Biochemist: A phenylalanine on a helix of our target, a gammaproteobacterial formate dehydrogenase, is surrounded by all three CDRs of this nanobody.

The target sequence is: MRTAEQQLIHMVNQISENNQHGGFDKAAEITSVHLQKFWARSMKKDIVAYLASDGTELSEISKAAVKQL

The starting nanobody is: QVQLVESGGGMVQPGGSLRLSCAASGFIFYFYAMAWVRRAPGKGPEWVSTIEVEGETTYYADSVKGRFTISRDNAKNTLYLQMNSLKPEDTALYYCARYLGFSPGPGTVIADYWGQGTQVTVSS

This is the structural model for those sequences.
């Protein structure tokens, strides 16, 4: 029972967790590139807005990735 | 429960064509990039193609460029791979995957869910 926002948070955390090769900075870069290449514009806008308002459910890697959008 | 079910494989002669389908259920399909990955006999997984969530941008391994076309129908929760000009080296088990990334070191697709695969055999 996830809202649309909760689903996006879950997805970016899952992407970042599964792309941790090479350490924190590389994982954040890989995750951000994934979002840029594969997510719709509205999805990117929504996750950026979530980080700006709350952000607490995003992992540290995911926060760093979203900041690079 | 996430399910990915591939179909459309078979035996064809070199130069032939096949169209693979992957029926997705149990998740919000249009939130996820999707990929095709193949495993030839005696070899590890090889990335074939990836498609972004809207189906507008597609990516291909050099070995299949110009011959294979990935597409998706988000209204039908279905991923497709059109394979033309098939070669014996395309013989493999083809998997649909919910794409999370690509590891450049091992050169492997990172995915959290995979289908059972559909066999494609290209032989004269």
């Amino acid at each position: 029972m996830r809202t649309a926002e909760q689903q996006l948070i879950h997805m970016v955390n899952q992407i970042s967790e599964n792309n941790q090769h090479g350490g924190f900075d590389k994982a954040a870069e890989i995750t951000s590139v994934h979002l840029q290449k594969f997510w719709a514009r509205s999805m990117k806008k929504d996750i950026v807005a979530y980080l700006a308002s709350d952000g607490t459910e995003l992992s540290e890697i995911s926060k760093a990735a979203v900041k690079q959008l | 429960q996430v399910q990915l079910v591939e179909s459309g494989g078979g035996m064809v002669q070199p130069g032939g064509s096949l169209r693979l389908s992957c029926a997705a259920s149990g998740f919000i399909f249009y939130f996820y990039a999707m990929a095709w990955v193949r495993r030839a006999p005696g070899k590890g997984p090889e990335w074939v193609s990836t498609i972004e969530v809207e189906g507008e941008t597609t990516y291909y391994a050099d070995s299949v460029k110009g011959r294979f076309t990935i597409s998706r129908d988000n209204a039908k929760n279905t991923l497709y791979l059109q394979m033309n000009s098939l070669k014996p080296e395309d013989t493999a088990l083809y998997y649909c995957a919910r794409y999370l990334g690509f590891s450049p070191g091992p050169g492997t697709v990172i995915a959290d869910y995979w289908g059972q695969g559909t066999q494609v055999t290209v032989s004269s």

Structural biologist: That is the target's Phe38, numbering sequentially along each chain. All structures and outcomes here are computed, with no binding measured.

Biochemist: What does changing the binder's aspartate 112 to arginine do?

Structural biologist: Predicted binding is about the same, so the start remains the working design. This CDR3 position loses its hydrogen bond to target Gln14, and binder Leu100 loses backbone hydrogen bonds to target Asn19 and His34. New contacts elsewhere, with target Ala4 and Ile15, may compensate.

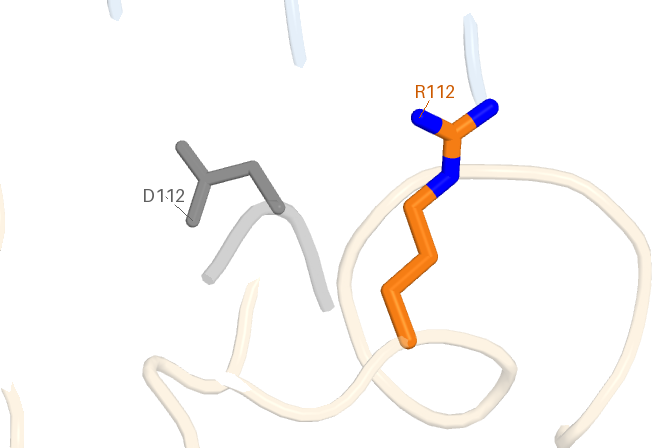
Aspartate 112 to arginine, old side chain gray and new orange, with no target residue (otherwise blue) near enough to draw. These views use one predicted model apiece and draw its polar contacts as dashes; the description keeps to bonds found in a majority of the models.

Biochemist: And isoleucine 110 to tyrosine, also in CDR3?

Structural biologist: Predicted affinity rises sharply, and this becomes the working design. Both side chains lie against target Asn18, but the ring may cover its amide better. Binder Phe31, Val53 and Leu100 gain contacts with target Ala4, Met43 and Ile15, respectively. Meanwhile, Leu100 loses those same backbone hydrogen bonds, and Val53 its packing against target Phe38.

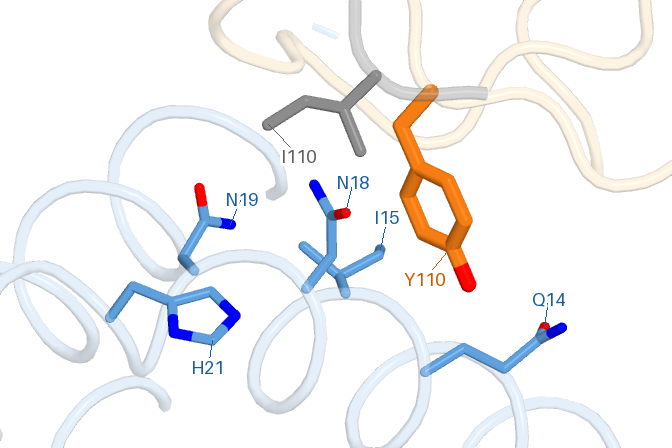
Isoleucine 110 to tyrosine, with target Asn18, Asn19 and His21.

Biochemist: What about tyrosine 59 to asparagine, in CDR2?

Structural biologist: Predicted binding is much weaker. The tyrosine rests against target Lys37 and Phe38, which a short amide probably cannot span. The variant has no reliable placement.

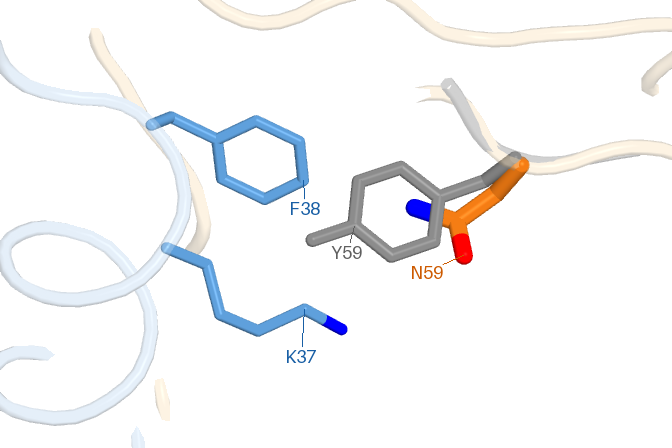
Tyrosine 59 to asparagine, overlaid on the working design beside target Lys37 and Phe38.

Biochemist: Suppose we change tyrosine 110 to threonine.

Structural biologist: That is expected to hurt badly. The binding geometry becomes uncertain, but threonine, like the earlier isoleucine, offers target Asn18 no broad, flat face, which may be why.

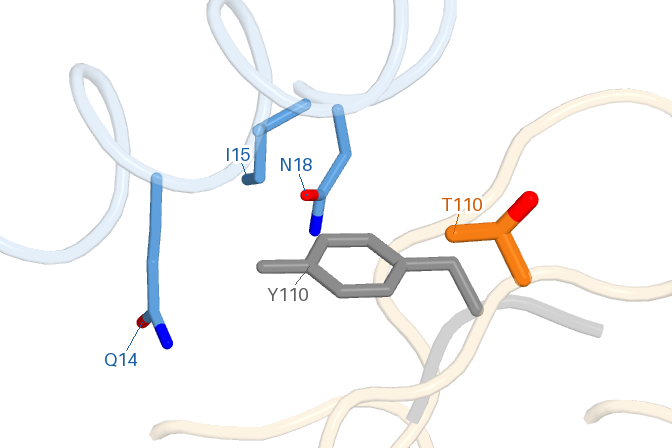
Tyrosine 110 to threonine, with target Gln14, Ile15 and Asn18.

Biochemist: How does tyrosine 99 to threonine fare, in CDR3?

Structural biologist: Predicted affinity falls steeply. The tyrosine meets the rings of target His34 and Phe38. Threonine is probably too short to do so, and no dependable complex emerges.

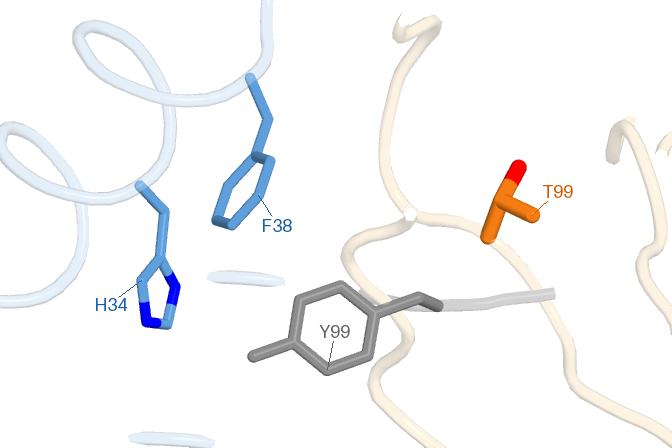
Tyrosine 99 to threonine, with target His34 and Phe38.

Biochemist: Next door, leucine 100 to aspartate?

Structural biologist: Predicted binding is far weaker. Leucine lies against target Gln14 and Ile15, where burying a charge would presumably be costly. The aspartate's own contacts are uncertain.

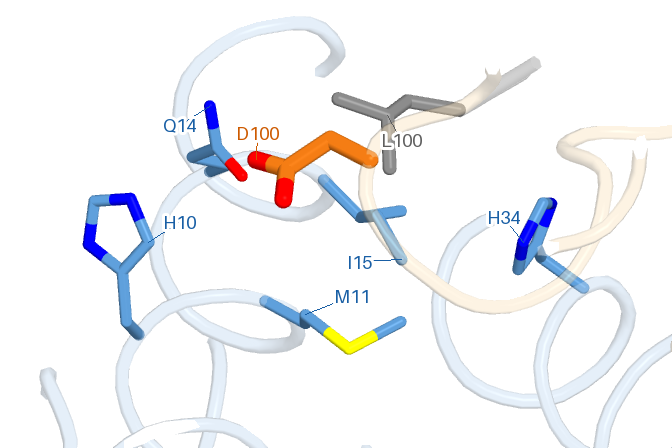
Leucine 100 to aspartate, overlaid near target Gln14 and Ile15.

Biochemist: And glycine 101 to asparagine?

Structural biologist: Expected affinity drops a long way. This CDR3 glycine only grazes target His34, yet the variant cannot be placed reliably. The loop may need glycine's small size or backbone freedom.

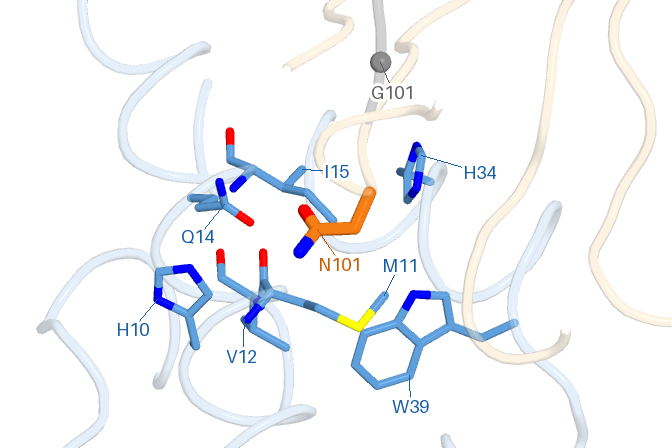
Glycine 101 to asparagine, overlaid near target Met11, Ile15 and His34.

Biochemist: What happens with leucine 100 to phenylalanine?

Structural biologist: Modelled binding weakens greatly. With no trustworthy arrangement to inspect, I can only infer that the ring, although hydrophobic, fits target Gln14 and Ile15 less well than leucine.

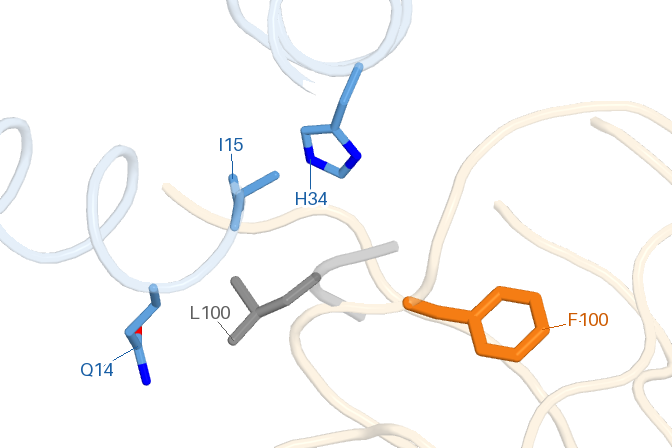
Leucine 100 to phenylalanine, overlaid near target Gln14, Ile15 and His34.

Biochemist: And leucine 100 to threonine?

Structural biologist: This too is expected to hurt severely. The complex is uncertain, but threonine may fall short of target Ile15. Together, these substitutions suggest that leucine's shape and nonpolar character both matter.

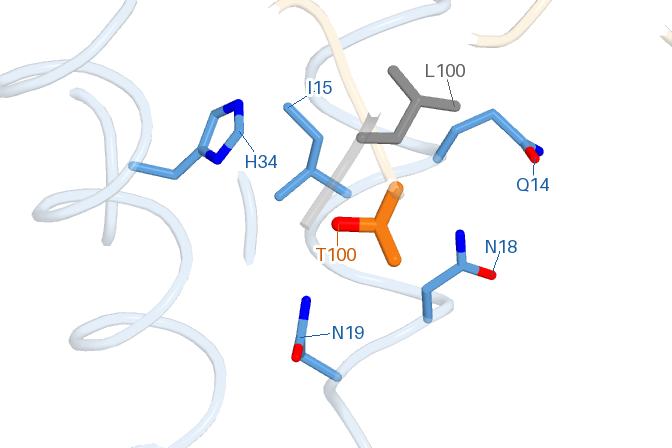
Leucine 100 to threonine, with target Gln14, Ile15 and Asn18.

Biochemist: Further along CDR3, serine 103 to phenylalanine?

Structural biologist: Predicted affinity falls heavily. Serine hardly reaches target Asn18, whereas phenylalanine presses against it, but binder Phe102 loses its backbone hydrogen bond to that asparagine. The added packing seems a poor trade.

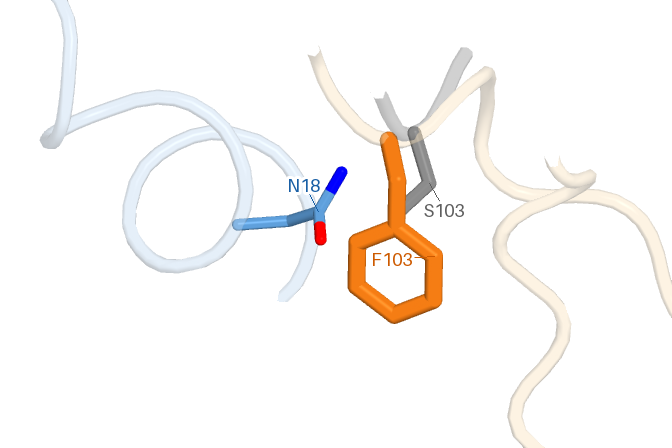
Serine 103 to phenylalanine, with target Asn18.

Biochemist: What of tyrosine 99 to isoleucine?

Structural biologist: Computed binding is much weaker. A branched aliphatic group apparently cannot replace the ring against target His34 and Phe38, though where it sits is unclear.

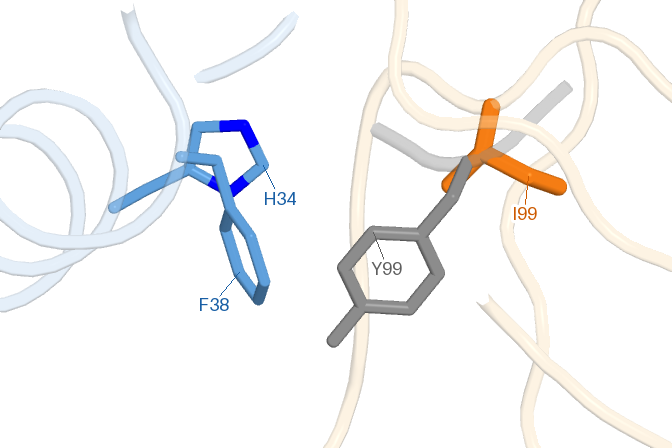
Tyrosine 99 to isoleucine, with target His34 and Phe38.

Biochemist: In CDR2, glutamate 52 to arginine?

Structural biologist: There is a large fall in predicted affinity. Glutamate lies against target Phe38, while the arginine variant finds no convincing position. Its length, or repulsion from target Lys37, could be responsible.

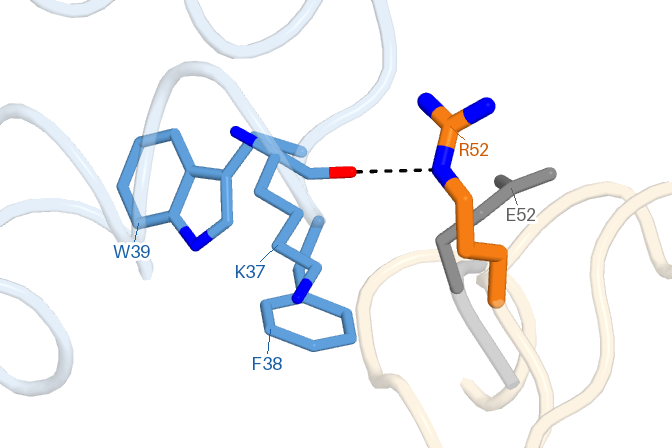
Glutamate 52 to arginine, with target Lys37, Phe38 and Trp39.

Biochemist: How about glycine 101 to lysine?

Structural biologist: It is expected to hurt greatly. Glycine's faint contact with target His34 doesn't explain that, and lysine's placement is doubtful. As with asparagine, crowding or loop strain is plausible.

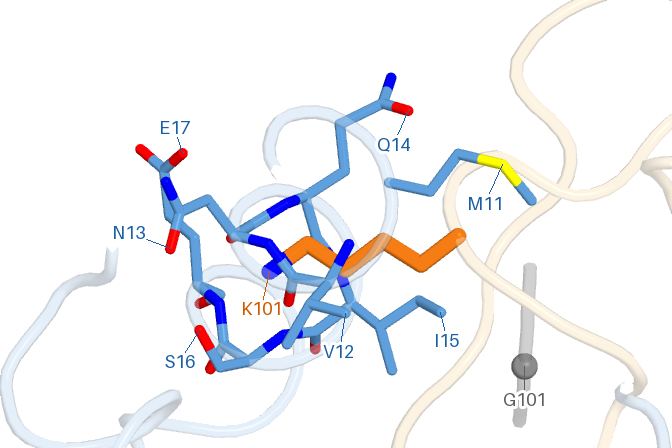
Glycine 101 to lysine, overlaid near target Met11, Gln14 and Ile15.

Biochemist: And tyrosine 99 to methionine?

Structural biologist: Binding is predicted to be far weaker. The new contacts cannot be trusted, but a flexible chain probably lacks the flat surface that suits target His34 and Phe38.

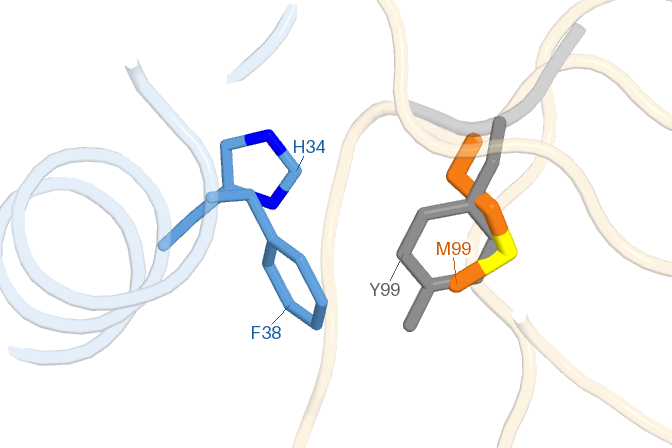
Tyrosine 99 to methionine, with target His34 and Phe38.

Biochemist: In CDR1, alanine 33 to phenylalanine?

Structural biologist: Predicted affinity plunges. Alanine's methyl group already touches target Phe38, so there is probably no room for a ring. No reliable binding mode appears.

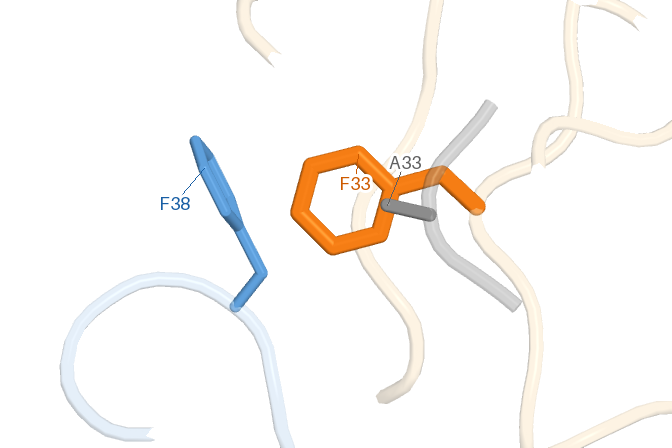
Alanine 33 to phenylalanine, with target Phe38.

Biochemist: What does tyrosine 59 to histidine give?

Structural biologist: Much weaker predicted binding, with an uncertain complex. The smaller, more polar ring may cover target Lys37 and Phe38 poorly. The working design still carries only the Tyr110 substitution.

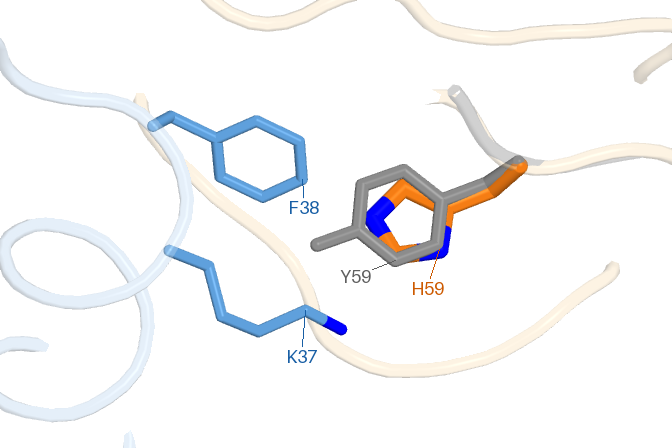
Tyrosine 59 to histidine, overlaid near target Lys37 and Phe38.

Biochemist: And glutamate 52 to histidine?

Structural biologist: Predicted binding is stronger, and His52 joins the working design. It keeps the contact with target Phe38 and adds a hydrogen bond to the backbone of target Trp39, in a loop. Binder Val53 also regains its packing against Phe38. A compact ring that can both pack and hydrogen-bond seems to suit this spot.

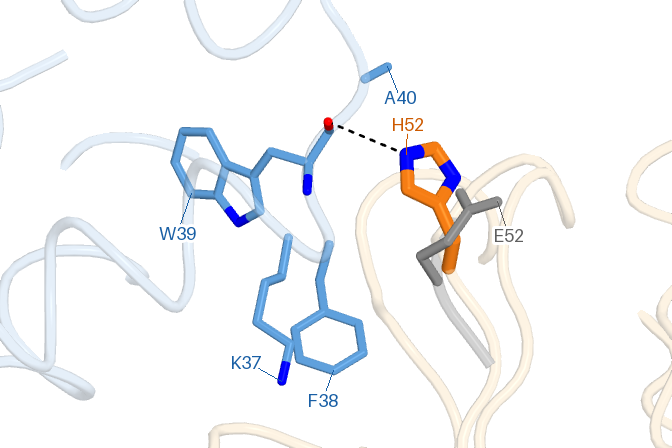
Glutamate 52 to histidine, with target Phe38, Trp39 and Ala40.

Biochemist: What about tyrosine 99 to phenylalanine?

Structural biologist: That is expected to help, and it is kept. The ring still meets target His34 and Phe38. Binder Tyr110 gains a hydrogen bond to the backbone of target Asn18, while binder Leu100 loses touch with target Gln14. Given threonine, isoleucine and methionine, I infer that this position needs the ring and does better without the hydroxyl.

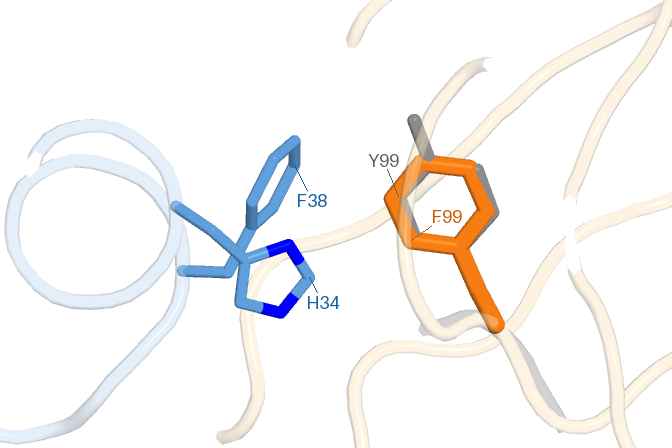
Tyrosine 99 to phenylalanine, with target His34 and Phe38.

Biochemist: Which design is best overall?

Structural biologist: The one combining His52, Phe99 and Tyr110, with a confidently modelled interface and far stronger predicted binding than the start.

Its sequence is: QVQLVESGGGMVQPGGSLRLSCAASGFIFYFYAMAWVRRAPGKGPEWVSTIHVEGETTYYADSVKGRFTISRDNAKNTLYLQMNSLKPEDTALYYCARFLGFSPGPGTVYADYWGQGTQVTVSS

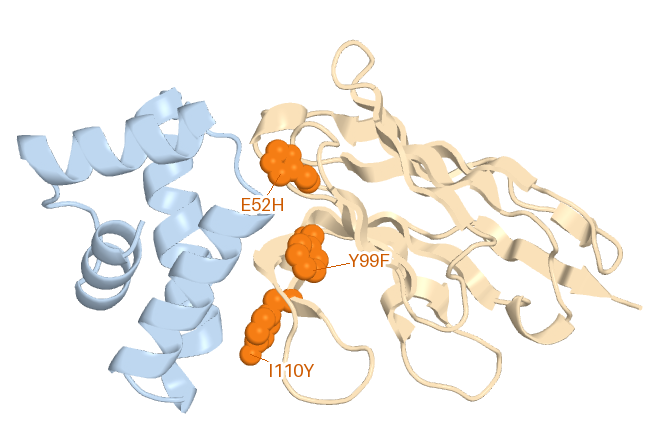
The final complex, target pale blue and binder pale orange, with substituted side chains as orange spheres.

Biochemist: So what does this target want from a binder?

Structural biologist: The predictions favor enclosing target Phe38 with the binder's Phe99, Tyr59, His52 and small Ala33, while binder Val53 bonds to it backbone to backbone. In CDR3, they favor Tyr110 against target Asn18, Leu100 against target Ile15, and glycine at 101. Binder Phe31 and Tyr32 cover target Gln7 and Met11, though no variant tests them.

They disfavor nonaromatic side chains at binder positions 99 and 110, smaller polar ones at 59, arginine at 52, replacing Leu100, and added bulk at 33, 101 or 103.